# Minibinder against a Bifidobacterium ABC transporter

Target, an ABC transporter from Bifidobacterium (possibly a single domain): MLRLNNIMPLSKSSARVVEEKRVTGRLEFTCTFTLNDTADRPWAQEMTVDINVSLMGEHDNRAELMHAQNTYAVGFTEAADGASPEVTDAVWPYVRPDVVECFRTYGLPADAIPLHMMASGDDGSVEDAAVPV

Starting binder, 67 residues: MKYYAEKINEEFDEEEGYVEFRIKDEDGKVVYDSYKVVSEKPADVEIEIDKDEDNLIVTYKITFEVN

Modelled complex:
């Protein structure tokens, strides 16, 4: 199992695209994870998280409200082969607070941001403790 | 096309819920038997997994209502 050993924020940038004082309606939040190897850094890989929030309209109309890009230095137990769902599951607990901060900074509701992701087949009613196979 | 996320279940109650996916490779082999996205509010969740050359890119798309 791939495990996250360390993560350090490198940069954060965000911008409100359209000035909206009150946001109501149907929103689309996208969160895109890209992982790149490094060669000239004390860390092996960098994770880029691209965030976009748009207000959905009719007839494929949409108005982008906000976009952000957060970049992290990441180290796994072994170099990850891209931003797989296993990788995103591992980093999400550390990335999520920054995503919530972006939403709150621009007055966007944060309660639909995923609490966590689970890349396992264990769907039992037991707690999230390790279960022997 | 490299990986496909197939929605297999979703369950929401008043406090929290999830959308569950089975993720398969291009040959139809199951890579992740269960992958859940958990949230407090009902949301429509889609997962897009692209491969640009040798690099995987994962996008989560969450659609929800705001009053």

The binder's strand 5 pairs with the target strand spanning Arg26 to Asp37, and its strand 3 runs along the target's Pro109 to Gly121 stretch. Neighbouring binder residues meet the loop and helix start from Gly82 to Thr88. All structures here are modelled, so every effect on binding is a prediction and not a measurement.

Each mutant is built on, and compared with, the best design so far, called the baseline. Changes always refer to binder residues.

## Strand 5 beside target Arg26 and Glu28

The mutant p.Lys61Ala ranks about level with the starting design. The lysine forms a salt bridge with target Glu28 and lies against Thr30, whereas alanine hardly reaches either. The ion pair seems dispensable, perhaps because water competes well for both charges.

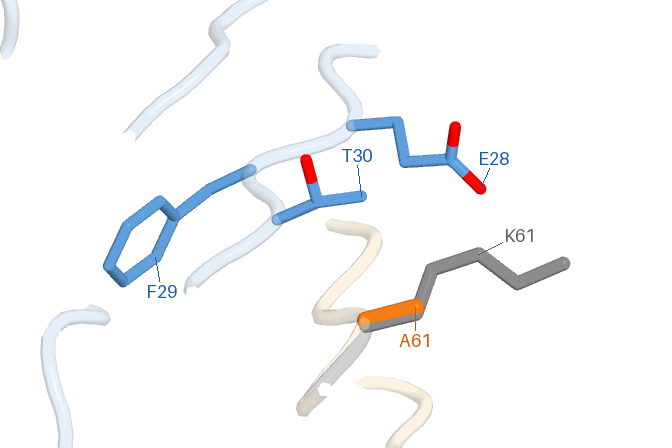
The p.Lys61Ala site near target Glu28, Phe29 and Thr30, with the old side chain gray, the new one orange and target residues blue. These views use one predicted model apiece and draw its polar contacts as dashes; the discussion ignores those that don't recur across predictions.

With p.Thr63Trp, predicted binding is essentially unchanged. Threonine touches target Arg26, and the larger indole also covers Glu28 and hydrogen-bonds to it. Binder Asp44 gains a salt bridge to Arg26, but binder Lys61 stops packing against Glu28, so gains and losses may cancel. The baseline stays.

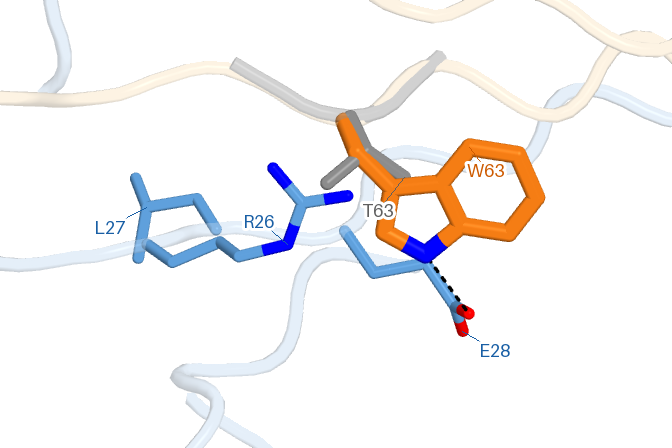
The p.Thr63Trp change beside target Arg26, Leu27 and Glu28.

## Strand 3 and its flanking loops

The mutant p.Ser39Leu ranks better and becomes the baseline. Serine only grazes target Ala112 to Leu115, while leucine rests on Pro114. A longer nonpolar side chain plausibly helps by shielding the proline ring from water. Binder Val38 also gains contact with target Leu115, although binder Tyr35 loses its hydrogen bond to the Pro85 backbone.

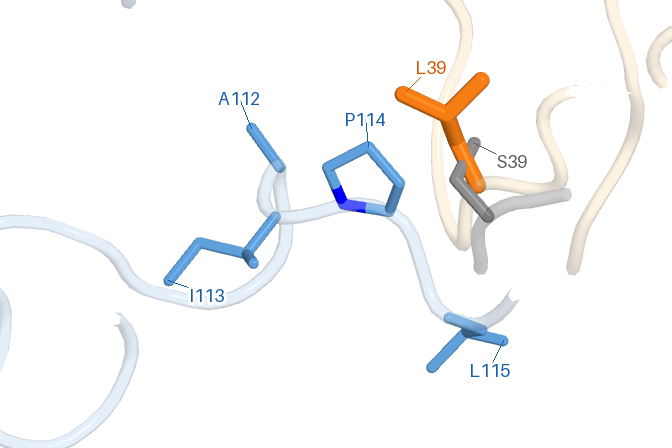
The p.Ser39Leu change with target Ala112, Ile113, Pro114 and Leu115.

Predicted binding holds steady with p.Tyr35Gln, which is not adopted. The tyrosine lies against target Pro85, Met118 and Ala119, and glutamine keeps only Ala119. Binder Ile23 and Tyr32 also shed contacts, yet the aromatic ring appears unnecessary here.

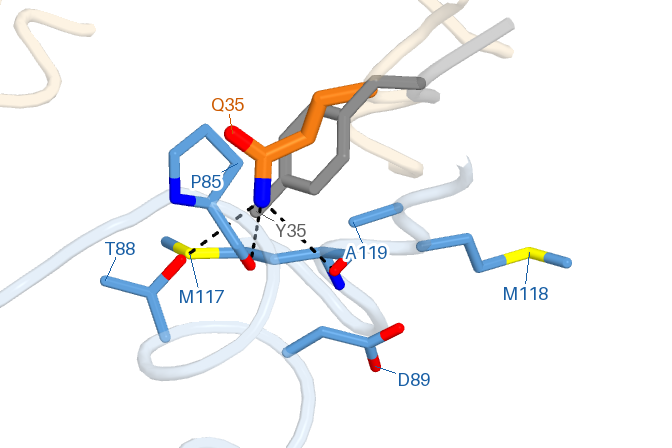
The p.Tyr35Gln change among target Pro85, Thr88, Met117, Met118 and Ala119.

## Edges of the binder's sheet

Combining p.Arg22Lys/p.Glu40Leu/p.Lys51Glu/p.Thr63Ser leaves the modelled interaction much the same, and the baseline stands. Binder positions 22 and 51 make no lasting target contact before or after. Leu40 touches target Leu115 as the glutamate does. Ser63 largely lets go of target Arg26, which forms salt bridges with binder Asp44 and Glu65, possibly compensating.

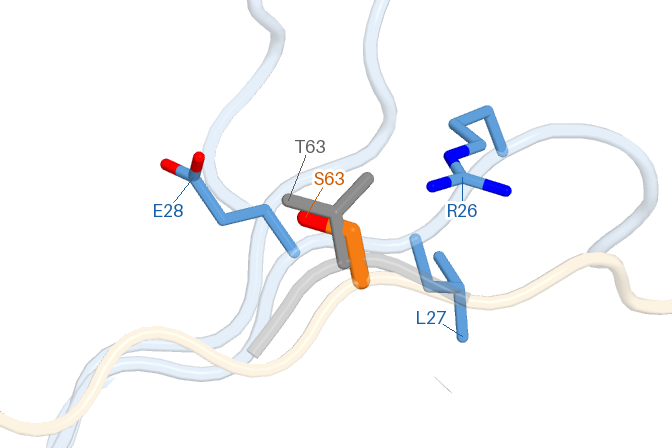
The p.Thr63Ser change near target Arg26, Leu27 and Glu28.

On its own, p.Ser34Asp makes no clear difference to the ranking and is dropped. This loop position loses its backbone hydrogen bond with target Ser120. Farther off, binder Leu56 swaps its backbone partner from target Ala83 to Leu35, suggesting that the edges can settle in more than one way.

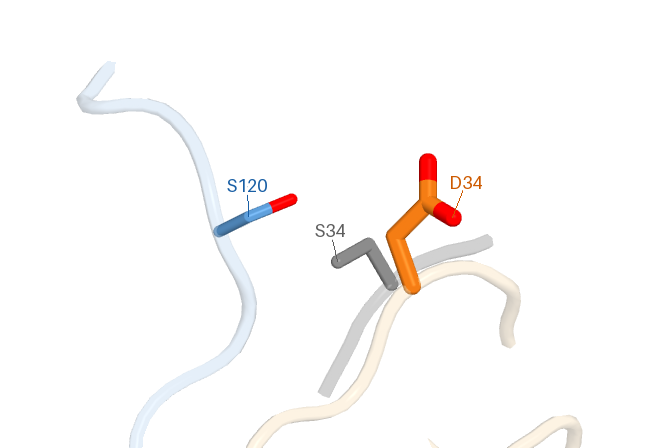
The p.Ser34Asp change beside target Ser120.

The modelled interaction is similarly unmoved by p.Thr63Phe, so threonine remains. The ring extends contact from target Arg26 to Glu28 and Met56, and binder Asp44 and Glu65 again pair with Arg26. As with tryptophan, binder Lys61 stops packing against Glu28. Extra bulk here apparently achieves little by itself.

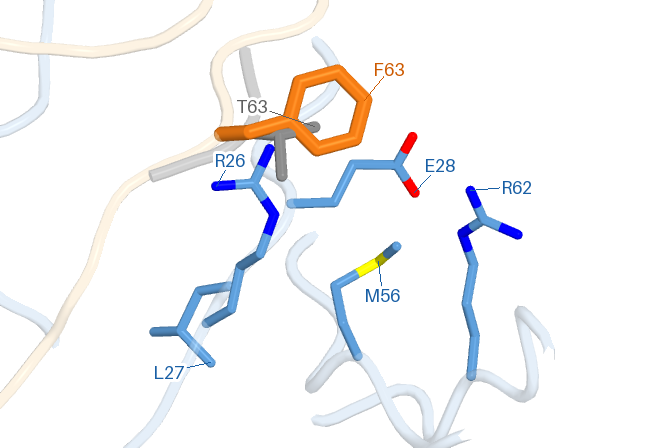
The p.Thr63Phe change with target Arg26, Glu28, Met56 and Arg62.

## Along strand 5 and around target Pro85

Predicted binding is far weaker for p.Tyr35Gly/p.Tyr60Leu/p.Phe64Tyr/p.Val66Ala, and the set is discarded. Binder Tyr60 nestles against target Phe33, Thr88 and Met117 and hydrogen-bonds to Thr88. Leucine gives these up, touching Pro114 instead, and Gly35 all but leaves the target surface.

Binder Tyr64 keeps the phenylalanine's contacts and adds a hydrogen bond to the target's Pro109 backbone, while Ala66 trades target Thr24 for Val23. The lost tyrosines are the likeliest cause, especially Tyr60, since position 35 tolerates glutamine. No mutant separates these effects, however.

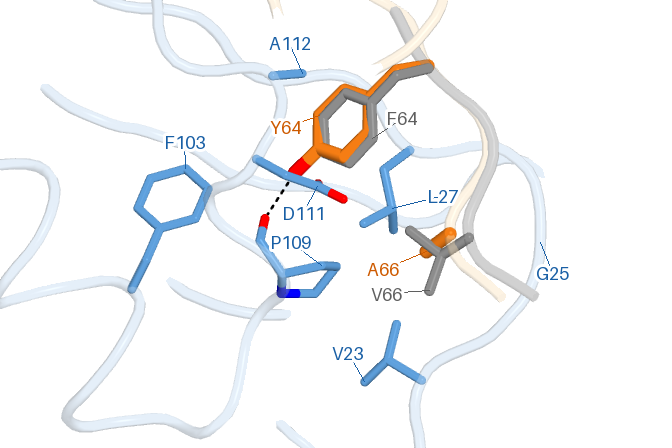
The p.Phe64Tyr/p.Val66Ala changes near target Val23, Gly25, Leu27, Pro109 and Ala112.

The pair p.Ile49Pro/p.Glu65Asp ranks worse and is not kept. Asp65 forms a salt bridge with target Arg26, which the glutamate only leans on. Pro49, however, loses the isoleucine's contact with target Pro85, and binder Val58 slips off Thr88. Proline lacks a backbone NH and may distort strand 4, though the blame cannot be assigned with certainty.

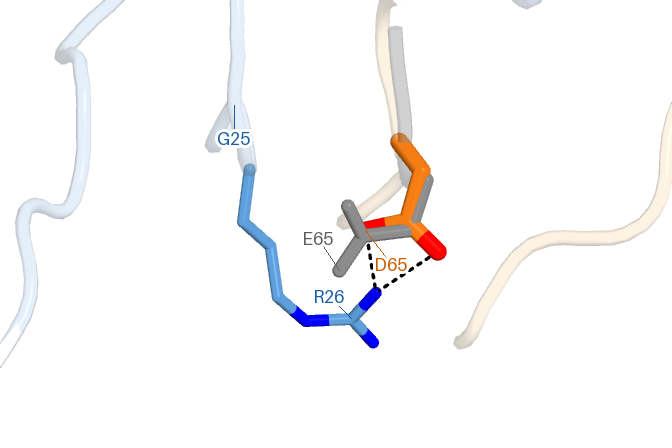
The p.Glu65Asp change beside target Gly25 and Arg26.

Together, p.Tyr35Asp/p.Leu56Asn are predicted to diminish binding, leaving the baseline in place. Aspartate retains almost none of the tyrosine's contact with target Pro85, Met118 and Ala119. Asn56 stays on target Gly82 but leaves Ser84, and its backbone bond moves from Ala83 to Leu35. A charge beside nonpolar surface and the loss of leucine's packing could each be costly.

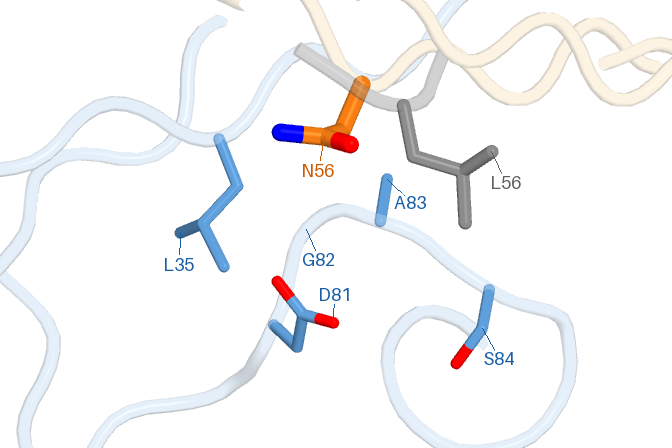
The p.Leu56Asn change among target Leu35, Gly82, Ala83 and Ser84.

With p.Tyr35Ile/p.Thr63Trp, the modelled interaction gets stronger, and both changes enter the baseline. Isoleucine keeps only the target Pro85 contact, but its branched shape suits a strand. Trp63 again spans target Arg26 and Glu28, hydrogen-bonding to the latter, while binder Asp44 and Glu65 pair with Arg26. Tryptophan alone is neutral on the starting design, so the gain may come from isoleucine or from the combination.

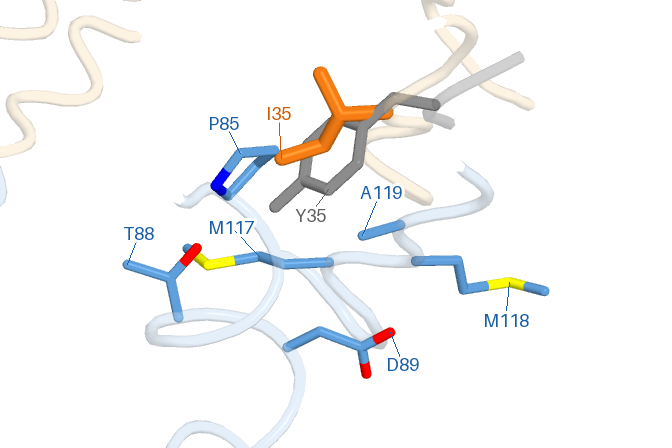
The p.Tyr35Ile change among target Pro85, Thr88, Met117, Met118 and Ala119.

## Binder loops facing target Asp111, Pro85 and Ser120

The mutant p.Tyr3Trp/p.Lys41Arg ranks alongside the baseline without replacing it. Binder Tyr3 touches target Ala83, whereas tryptophan finds no stable partner. Arg41 reproduces the lysine's salt bridge to target Asp111 and its contact with Ala112, so either positive side chain seems to serve.

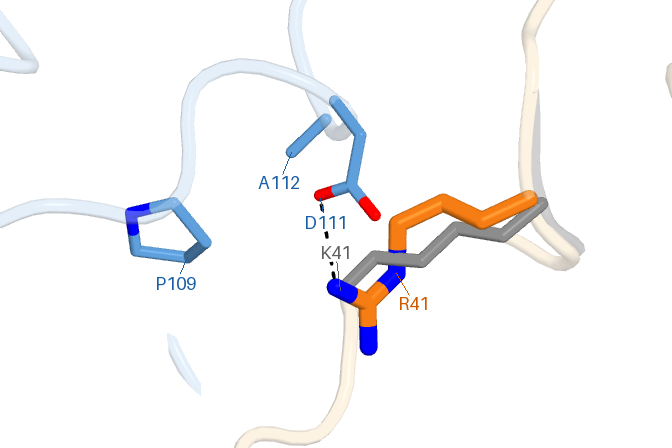
The p.Lys41Arg change near target Pro109, Asp111 and Ala112.

For p.Tyr32Trp/p.Asp33Lys/p.Ile35Tyr/p.Trp63Lys, predicted binding is weaker, and nothing carries forward. Trp32 stays on target Pro85 and Glu86 but loses the tyrosine's hydrogen bond to Glu86 and its reach to Ala119 and Ser120. Lys33 abandons the aspartate's contacts with target Gly121 and the Asp122 backbone.

Binder Tyr35 adds target Met117 and Met118, while Lys63 gives up Arg26 and the hydrogen bond to Glu28. Both previously adopted changes are also removed, so the loop cannot be singled out.

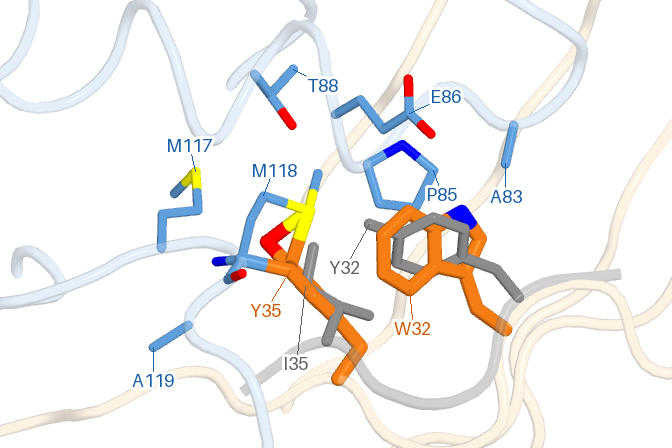
The p.Tyr32Trp/p.Ile35Tyr changes around target Pro85, Glu86, Met117, Met118 and Ala119.

The modelled interaction gets weaker with p.Ile23Leu/p.Tyr32Ser/p.Ser34Ile/p.Glu65Ile, which is set aside. Ser32 loses all the tyrosine's target contacts, including Pro85 and Glu86, and Ile65 cannot form the salt bridge with target Arg26. Ile34 preserves the backbone bond to target Ser120, and Leu23 gains Pro85. The missing ring and charge are the plausible causes.

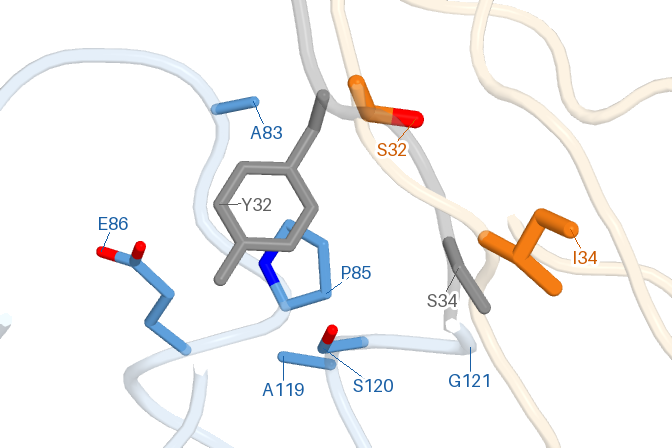
The p.Tyr32Ser/p.Ser34Ile changes near target Pro85, Glu86, Ala119, Ser120 and Gly121.

Tested alone, p.Tyr3Trp has no appreciable effect on predicted binding and is not retained. Contact with target Ala83 again disappears. Binder Tyr32 and Ile35 pick up target Met118, and binder Lys36 shifts its backbone bond from Met118 to Ala119, apparently an even exchange.

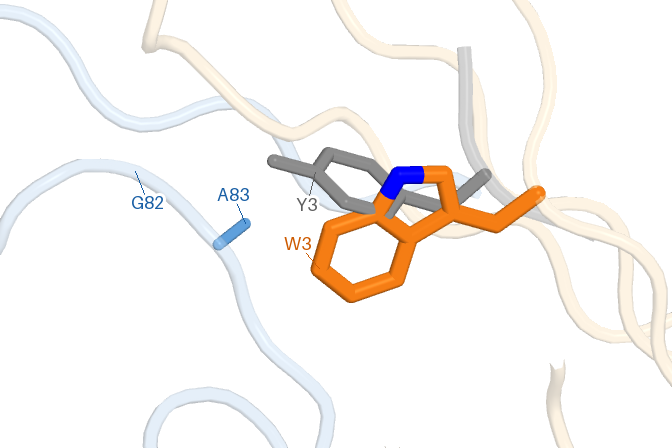
The p.Tyr3Trp change beside target Gly82 and Ala83.

The combination p.Tyr3Trp/p.Ile35Gln/p.Glu40Leu/p.Lys41Arg is predicted to boost binding and becomes the baseline. Trp3 moves from target Ala83 onto Pro85, while Gln35 leaves Pro85 for Met118. Leu40 keeps target Asp111 but loses Leu115, and Arg41 maintains the salt bridge. Binder Ile23 and Tyr32 also reach target Met118, and Tyr32 hydrogen-bonds to Ser84.

Since p.Tyr3Trp/p.Lys41Arg is neutral on the same baseline, the gain seems to need Gln35, Leu40 or both. Removing a negative charge beside target Asp111 may help, as may the repacking around Met118.

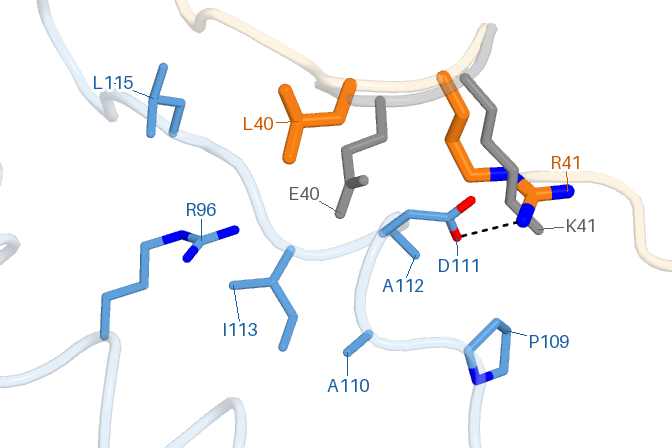
The p.Glu40Leu/p.Lys41Arg changes with target Arg96, Asp111, Ala112 and Leu115.

## Binder leucines at target Pro114 and Ser84

The mutant p.Leu39Ile/p.Leu56Met ranks worse and is not adopted. Ile39 keeps target Pro114 and adds Ala112. Met56 trades target Pro85 for Gly82, and its backbone bond switches from Leu35 to Ala83. Binder Trp3 loses target Pro85, Ile23 moves from Met118 to Pro85, and Tyr32 loses its bond to Ser84. These conservative changes may unsettle that cluster, but neither is tested alone.

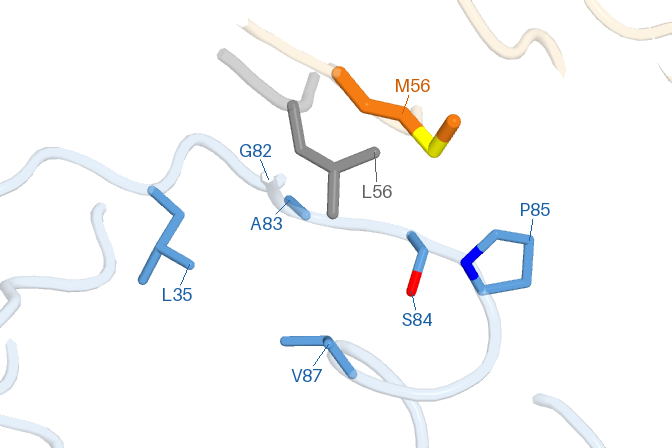
The p.Leu56Met change among target Leu35, Gly82, Ala83, Ser84 and Pro85.

## The resulting design

The best design carries p.Tyr3Trp/p.Tyr35Gln/p.Ser39Leu/p.Glu40Leu/p.Lys41Arg/p.Thr63Trp, and its predicted binding is far stronger than that of the start.

Final binder: MKWYAEKINEEFDEEEGYVEFRIKDEDGKVVYDSQKVVLLRPADVEIEIDKDEDNLIVTYKIWFEVN

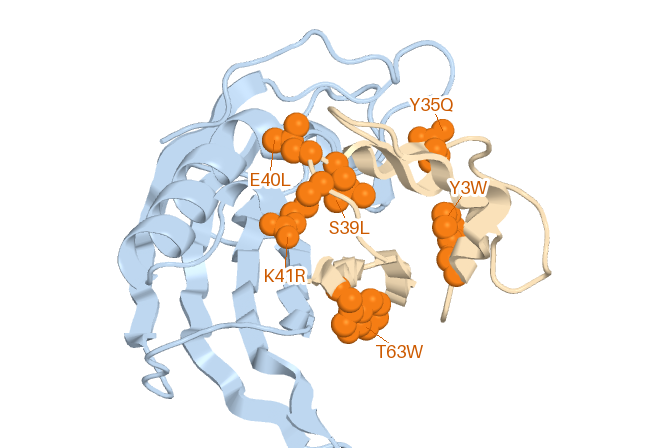
The whole final complex, with the target pale blue, the binder pale orange and side chains that differ from the start as orange spheres.

## What the target wants from a binder

The predictions favor a binder that pairs backbones with the target on two fronts. Binder positions 56, 58, 60, 62 and 64 follow target Leu35, Phe33, Cys31, Phe29 and Leu27, while strand 3 follows the segment from Leu115 to Ala119.

Nonpolar side chains fill the space between. Binder Leu39, the only change predicted to help by itself, joins Val37 and Ile62 on target Pro114. Binder Trp3, Tyr32, Ile49, Leu56 and Val58 surround target Pro85. Binder Tyr60 offers both a ring and a hydroxyl at target Thr88 and Met117, and Phe64 covers Leu27 and Ala112.

At the rim, the favored design places a positive residue at 41, an uncharged one at 40 beside target Asp111, and acids at 44 and 65 facing target Arg26. Binder position 35 accepts glutamine or isoleucine, 63 tolerates varied sizes, and the Lys61 salt bridge appears optional.

The predictions argue against replacing binder Tyr32, Tyr60 or Leu56, putting proline at 49, or putting glycine or aspartate at 35. Each warning comes from mutants with several changes, so none is established individually.